The target is a methylated-DNA--[protein]-cysteine S-methyltransferase from the Patescibacteria group.

Target sequence: MTSFQKRVYEVVKKIPRGKVLTYKEIAQKIGSPNSARAVGSALNKNYNSKIPCHRVIRSDGKIGKYNRGSKKKINLLKKEGAF

Starting antibody Fv: VH: QVQLVQSGAEVKKPGSSVKVSCKASGGSFRRSVTSWVRQAPGQGLEWMGWILPIFRLDNYAQKFQGRVIITADESSNTAYMELNSLKSEDTAVYYCAKKPSISVSSSPYLDIEALLIWGQGTMVTVSS VL: DIVLTQTPLSLPVSLGDQASISCRSSQSLVNSNGNTLLHWYLQKPGQSPKLLIYKVSNRFSGVPDRFSGSGSGTDFTLKISRVEAEDLGVYFCSQNLQSSRYTFGAGTKLELK

The structures and binding effects described here, however plausible, are computed rather than measured. Numbering is sequential along each chain; H: and L: mark the binder's heavy and light chains, and unprefixed residues belong to the target.

## Step 1: H:31 and H:113

H:R31Y with H:E113N is predicted to make the binder superior to the starting design. In CDR-H1, H:Arg31 gives up its salt bridge to Glu25, and the tyrosine only grazes Thr22, Ile57 and Ser59. In CDR-H3, H:Asn113 brushes Gly81, where the glutamate had no lasting contact. H:Arg30 also loses its hydrogen bond to the Asp60 backbone. These contacts do not explain the gain, but both edits enter the running best.

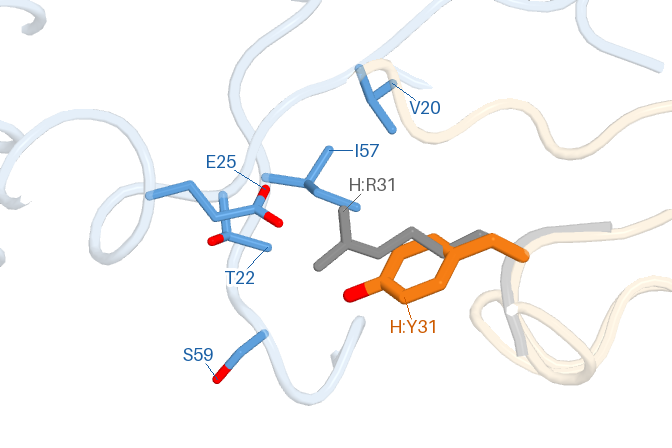
H:R31Y near Thr22, Glu25, Ile57 and Ser59, with the old side chain gray, the new one orange and target residues blue. The close-ups each come from a single predicted structure, whose polar contacts are dashed; a bond that most other predictions lack is treated as absent in the text.

## Step 2: H:102, H:113, L:33 and L:99

With H:I102D, H:N113E, L:N33D and L:S99L, the complex is expected to be far less stable, and no reliable binding pose emerges. H:Ile102, in CDR-H3, had rested against Val20 and Ala82, a nonpolar spot likely to suit a carboxylate poorly. L:Asn33, in CDR-L1, had hydrogen-bonded to Arg17 and the Glu80 backbone, and aspartate lacks its donor group. Either change could be responsible.

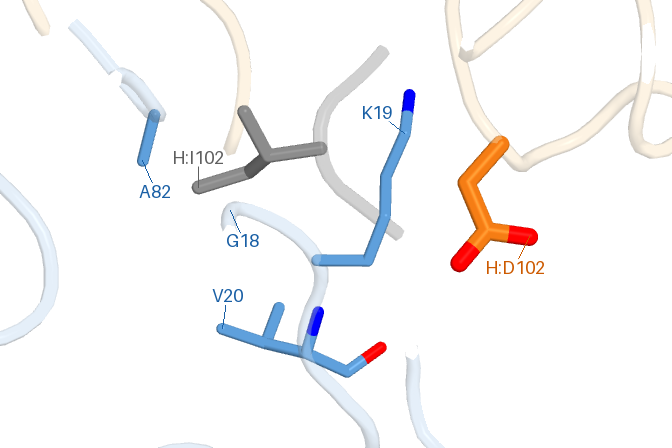
H:I102D laid onto the earlier design's pose, beside Gly18, Lys19, Val20 and Ala82.

## Step 3: H:30, H:31 and H:103

The prediction is that H:R30G, H:Y31R and H:S103Y greatly weaken binding. H:Tyr103 reaches Val20, Thr22 and Ile57 and hydrogen-bonds to the Arg58 backbone, much more than serine did. However, glycine forfeits the bond from H:Arg30 to the Ser59 backbone, and the restored H:Arg31 does not recover its salt bridge. The CDR-H1 changes may outweigh the new contacts.

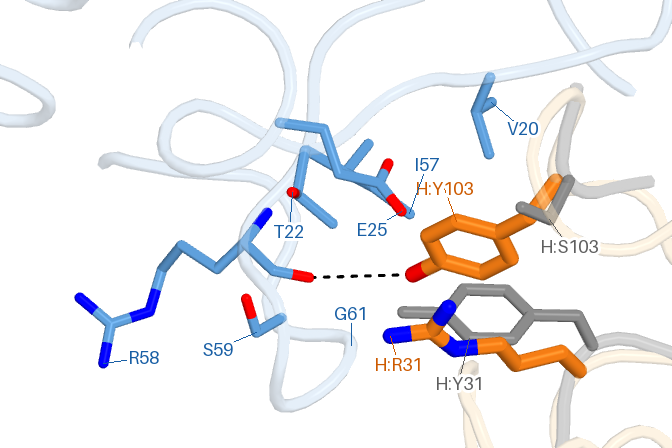
H:S103Y and H:Y31R among Val20, Thr22, Glu25, Ile57, Arg58 and Ser59.

## Step 4: H:34, H:103, H:110 and L:30

H:T34S, H:S103I, H:L110G and L:V30L together yield a predicted binder superior to the running best. H:Ile103 lies against Val20 and Glu25, which serine only skimmed. H:Gly110 makes a backbone hydrogen bond to Lys19, perhaps because removing the leucine lets the loop approach. H:34 and L:30 have no lasting target contact before or after. The CDR-H3 edits are the likelier contributors, and all four are carried forward.

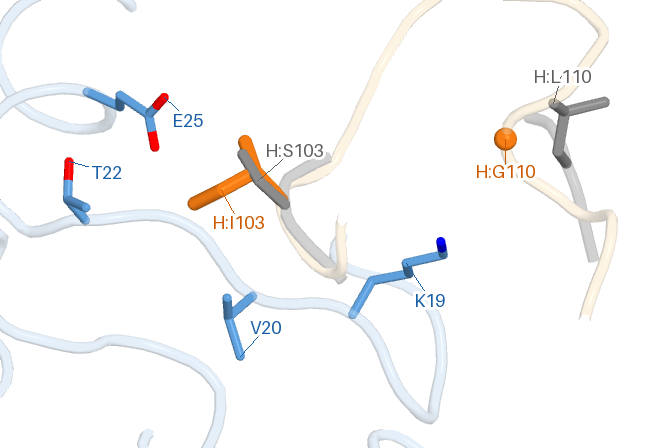
H:S103I and H:L110G with Lys19, Val20, Thr22 and Glu25.

## Step 5: H:31, L:32 and L:33

If the binder acquires H:Y31Q, L:S32L and L:N33R, the modelled complex becomes much less stable. H:Gln31 loses touch with the target, and L:Leu32 cannot replace the serine's hydrogen bond to the Lys79 backbone. L:Arg33 bonds to the Arg17 backbone but lets go of Glu80 and puts one positive charge beside another. Small polar residues seem to fit this helix end better.

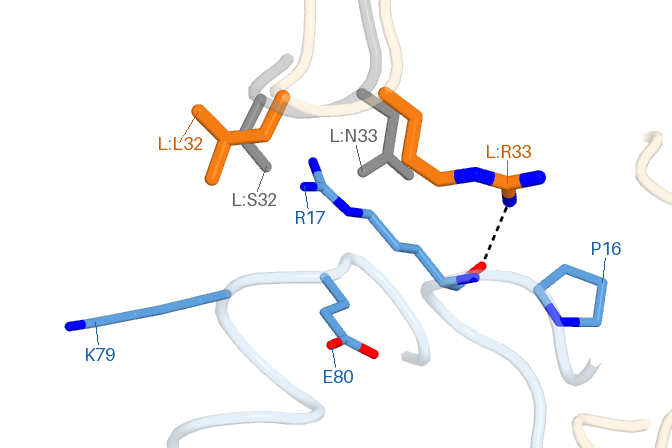
L:N33R and L:S32L near Pro16, Arg17, Lys79 and Glu80.

## Step 6: H:55, H:101 and L:99

H:F55M, H:S101Q and L:S99G are expected to weaken binding. H:Phe55, in CDR-H2, spans Ile57, Ile74 and Leu77, whereas methionine keeps only Leu77, and neighboring contacts shift. A broad ring probably fills this hydrophobic patch better than a flexible chain. H:Gln101 retains the backbone bond to Lys19, and L:Gly99 adds one to Phe83, without rescuing the design.

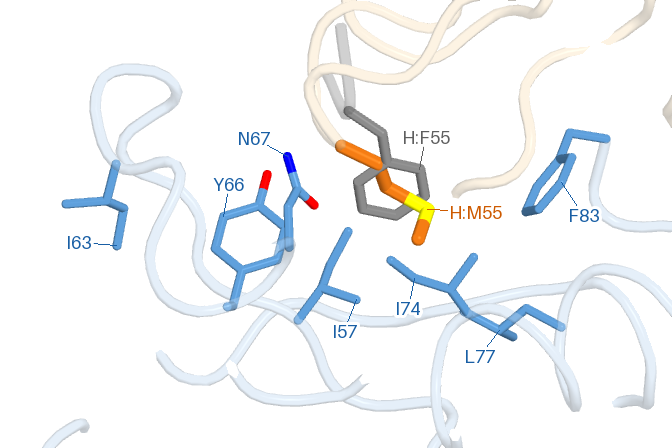
H:F55M facing Ile57, Ile63, Ile74 and Leu77.

## Step 7: H:99 and L:100

In predicted binding, H:K99F with L:S100H leaves the binder inferior to the running best. H:Lys99 lies lightly against Gly81 and Ala82, while phenylalanine grazes only Gly81. In CDR-L3, histidine loses the serine's faint contact with Phe83. Such small changes explain little, though removing a positive charge near the target's C-terminus might matter.

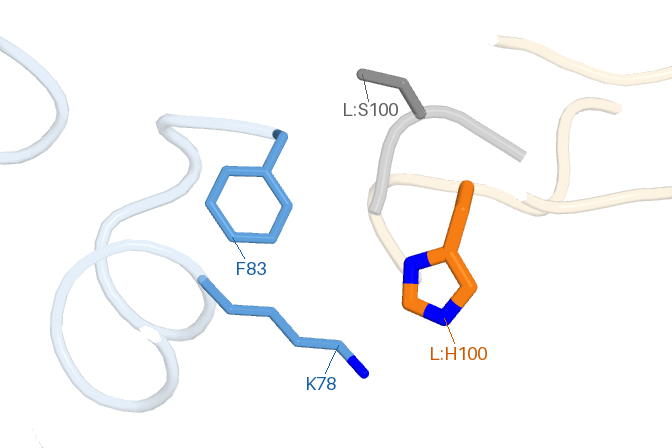
L:S100H with Lys78 and Phe83.

## Step 8: H:104, H:113 and L:99

Given H:V104Y, H:N113D and L:S99P, the complex is predicted to be more stable. H:Tyr104 keeps the valine's backbone pairing with Val20 and its contact with Leu21, and extends over Ile15 and Pro16. Covering more of this nonpolar loop surface plausibly drives the gain, although H:Ile103 eases away from Val20. H:Asp113 and L:Pro99 make little or no target contact. All three edits join the running best.

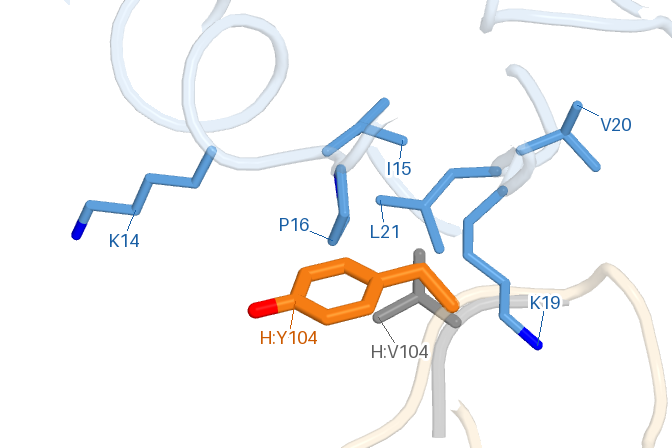
H:V104Y beside Ile15, Pro16, Val20 and Leu21.

## Step 9: H:31, H:55, H:104 and L:33

The computed effect of H:Y31S, H:F55H, H:Y104V and L:N33E is far weaker binding, with no trustworthy pose. The edits remove the tyrosine now resting on Ile57, put a polar ring into the hydrophobic patch, shrink the cover over Ile15 and Pro16, and bring an acid close to Glu80. With so much disturbed, no single cause stands out.

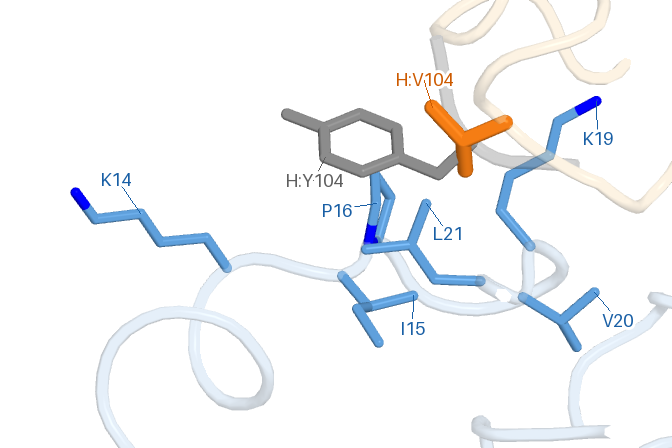
H:Y104V near Ile15, Pro16, Lys19, Val20 and Leu21.

## Step 10: H:102, L:32, L:33 and L:99

H:I102V, L:S32G, L:N33P and L:P99A give a modelled binder inferior to the running best. H:Val102 preserves both the backbone pairing and the side-chain contact with Val20, and L:Ala99 gains Phe83. L:Pro33 still lies against Arg17 and Glu80, with a backbone bond to Arg17. Yet CDR-L1 no longer hydrogen-bonds to the Lys79 and Glu80 backbones, which is the likeliest cost.

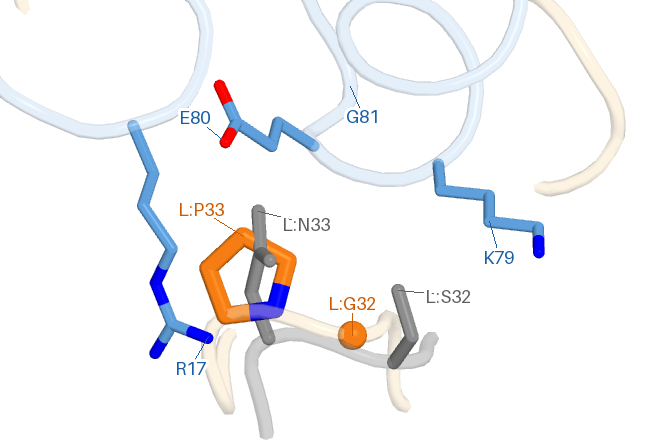
L:N33P and L:S32G with Arg17, Lys79, Glu80 and Gly81.

## Step 11: H:104 and L:32

Once the binder carries H:Y104L and L:S32R, the complex is expected to be less stable. Leucine holds Pro16 and Leu21 and adds Lys19, but misses Ile15. L:Arg32 trades the serine's hydrogen bond for contact with the similarly charged Lys79. Both changes may hurt, despite closer packing by H:Ile103.

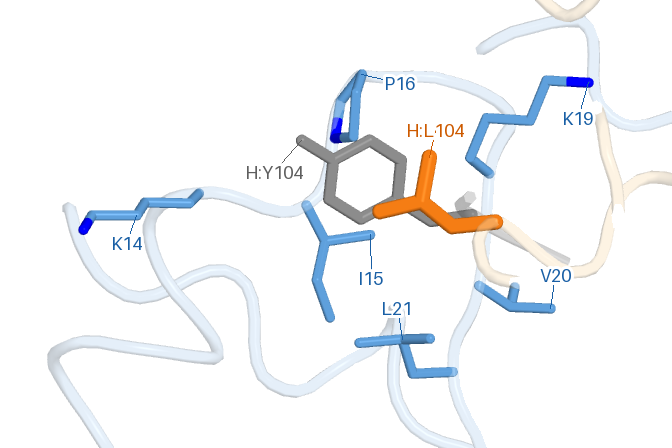
H:Y104L among Ile15, Pro16, Lys19, Val20 and Leu21.

## Step 12: H:102, H:104, H:110 and L:32

H:I102F, H:Y104W, H:G110D and L:S32F leave predicted binding about unchanged. H:Phe102 reaches beyond Val20 to Ala82 and Phe83, and H:Trp104 adds Lys14 and Lys19 to the tyrosine's footprint. H:Asp110 replaces a backbone bond with a salt bridge to Lys19, while L:Phe32 leans on Lys79 without hydrogen-bonding. Gains and losses may cancel, so more contact need not mean a better design. The running best stays.

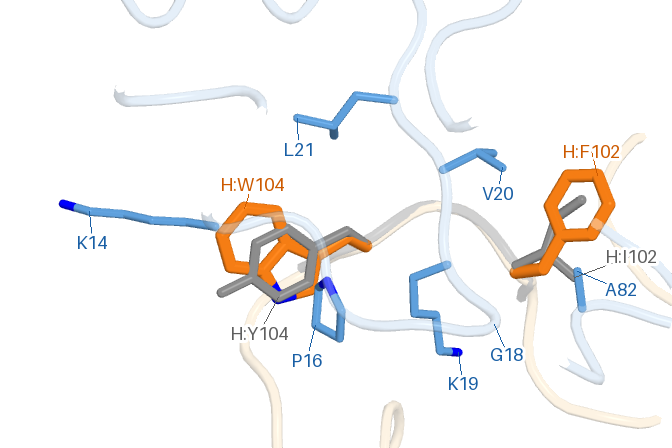
H:Y104W and H:I102F with Lys14, Pro16, Lys19, Val20, Leu21 and Ala82.

## Step 13: H:52, H:55 and H:57

H:L52I, H:F55V and H:L57F are predicted to make the binder far inferior to the running best, and its placement becomes uncertain. Both leucines had pressed against Phe83, while H:Phe55 covered Ile57, Ile63, Ile74 and Leu77. All the replacements are hydrophobic, so shape probably matters: valine is short for that patch, and the others may fit poorly around Phe83.

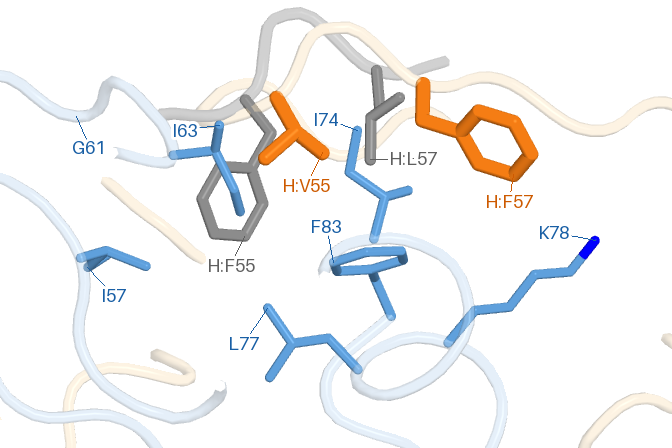
H:F55V and H:L57F near Ile57, Ile63, Ile74, Leu77 and Phe83.

## Step 14: H:102 and L:32

With H:I102E and L:S32N, the computed complex is far less stable and has no dependable pose. Asparagine could disturb the serine's bond to Lys79, but step 12 tolerated losing that bond. Suspicion therefore falls on the glutamate, which, like the aspartate of step 2, brings charge to the nonpolar side chain of Val20.

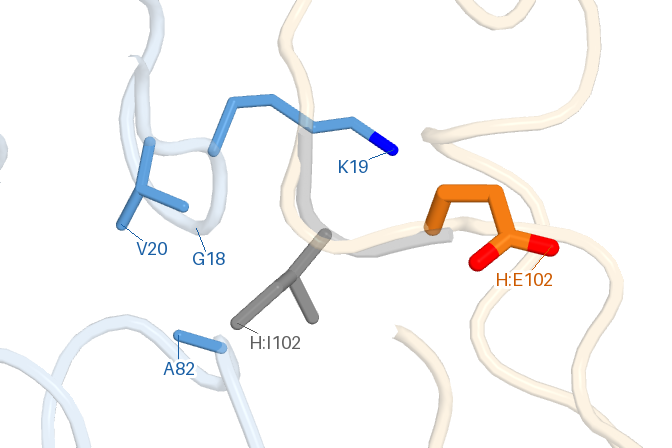
H:I102E beside Gly18, Lys19, Val20 and Ala82.

## Step 15: H:54, H:102 and H:103

H:I54V, H:I102V and H:I103P are expected to weaken binding sharply, leaving no convincing pose. The valines shorten side chains that met Gly61 and Val20, although H:Val102 kept its contacts in step 10. H:Ile103 now touches the target only lightly, but it sits between the residues that pair with the Val20 backbone. Proline's constrained ring may distort that stretch.

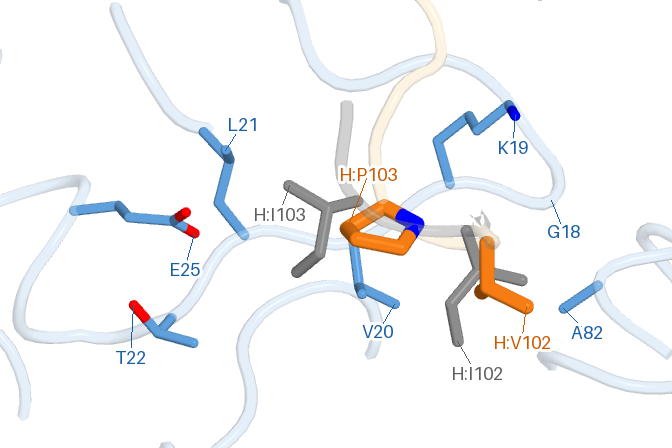
H:I103P and H:I102V laid onto the earlier design's pose, near Lys19, Val20, Leu21, Thr22 and Glu25.

## Step 16: H:33, H:101, H:102 and H:104

By prediction, H:V33F, H:S101K, H:I102V and H:Y104V leave the binder well below the running best, again without a credible pose. Phenylalanine may crowd Phe83, which H:Val33 already touches. H:Lys101 brings positive charge to a position whose backbone bonds to Lys19, and the valines offer less surface to the target loop. Their separate effects cannot be resolved.

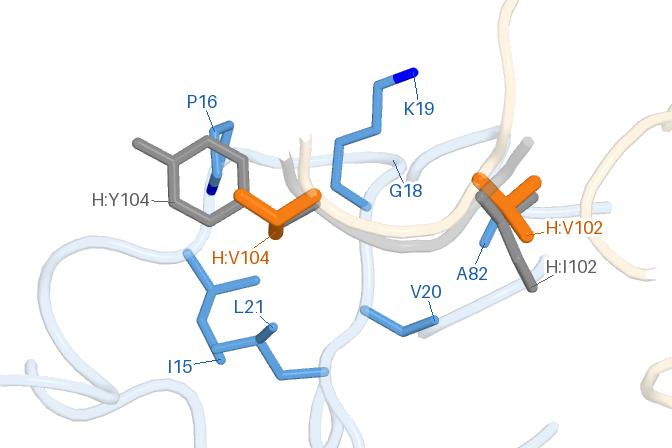
H:Y104V and H:I102V with Ile15, Pro16, Val20, Leu21 and Ala82.

## Step 17: H:101 and H:104

Assuming the binder takes on H:S101H and H:Y104E, the modelled complex is much less stable. The backbone bonds to Lys19 and Val20 survive, which points to the side chains. H:Glu104 loses Ile15 and lays a charged residue against Pro16 and Leu21, probably at a cost in shed water. The bulkier H:His101 may also contribute.

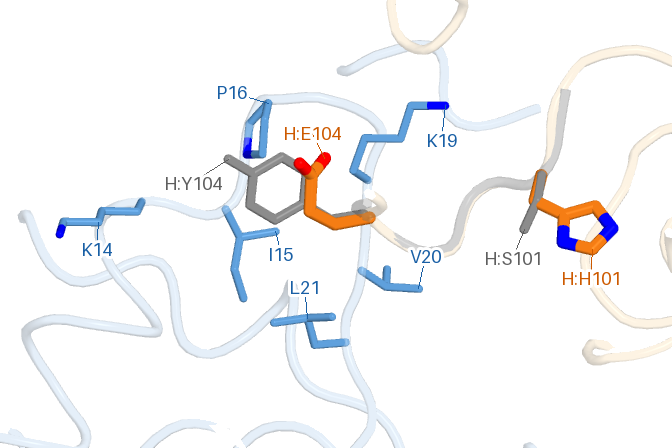
H:Y104E and H:S101H near Ile15, Pro16, Lys19, Val20 and Leu21.

## Step 18: H:104 and L:33

The prediction for H:Y104V with L:N33Q is weaker binding. Valine contacts Pro16, Lys19 and Leu21 but, like leucine and glutamate, falls short of Ile15. The longer L:Gln33 keeps the bond to the Glu80 backbone and loses the one to Arg17. Either loss could account for the decline.

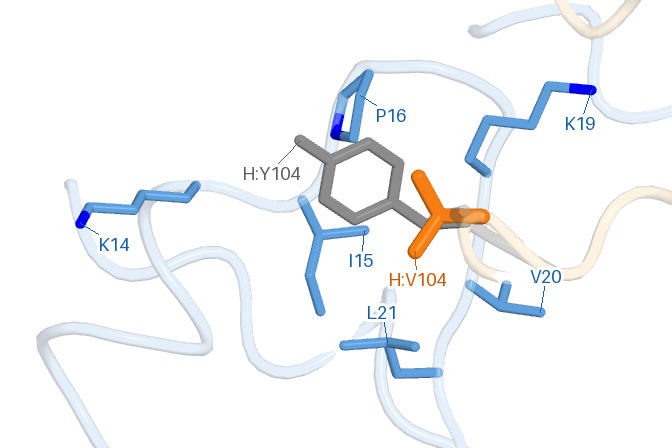
H:Y104V with Lys14, Ile15, Pro16, Lys19, Val20 and Leu21.

## The overall best design

The design from step 8 is the overall best, with a confidently modelled interface and far better predicted binding than the start. Its net edits are H:R31Y, H:T34S, H:S103I, H:V104Y, H:L110G, H:E113D, L:V30L and L:S99P.

Final sequence: VH: QVQLVQSGAEVKKPGSSVKVSCKASGGSFRYSVSSWVRQAPGQGLEWMGWILPIFRLDNYAQKFQGRVIITADESSNTAYMELNSLKSEDTAVYYCAKKPSIIYSSSPYGDIDALLIWGQGTMVTVSS VL: DIVLTQTPLSLPVSLGDQASISCRSSQSLLNSNGNTLLHWYLQKPGQSPKLLIYKVSNRFSGVPDRFSGSGSGTDFTLKISRVEAEDLGVYFCSQNLQPSRYTFGAGTKLELK

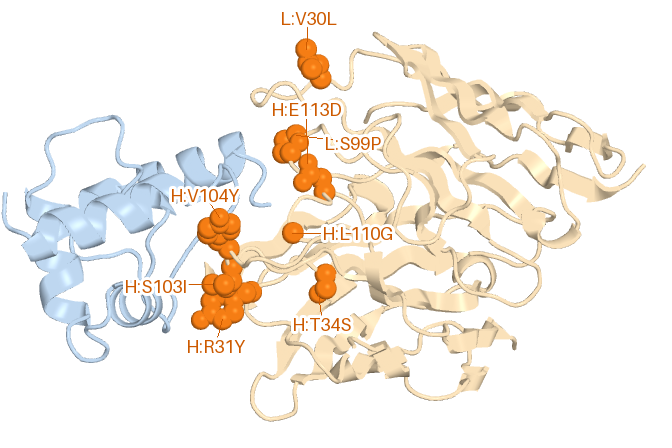
The final complex, with the target pale blue, the binder pale orange and side chains that differ from the start as orange spheres.

## What this target wants from a binder

Because edits came in groups, each single-position preference is an inference. Along the loop from Ile15 to Leu21, the predictions favor a CDR-H3 whose backbone bonds to Lys19 through H:Ser101 and H:Gly110 and pairs with Val20 through H:102 and H:104. They favor a hydrophobic residue at H:102, isoleucine at H:103, and an aromatic ring at H:104 long enough to reach Ile15.

On the patch formed by Ile57, Ile63, Ile74 and Leu77, they favor H:Phe55, with H:Tyr31 also meeting Ile57 and H:Arg30 bonding to the Ser59 backbone. Phe83 appears well served by H:Val33, H:Trp50, H:Leu52 and H:Leu57. At the end of the nearby helix, the predictions favor small hydrogen-bond donors: L:Ser32 for the Lys79 backbone and L:Asn33 for Arg17 and the Glu80 backbone.

They argue against acids at H:102 and H:104, charged residues at L:33, arginine at L:32, proline at H:103, larger side chains at H:101, and smaller or more polar replacements for H:Phe55.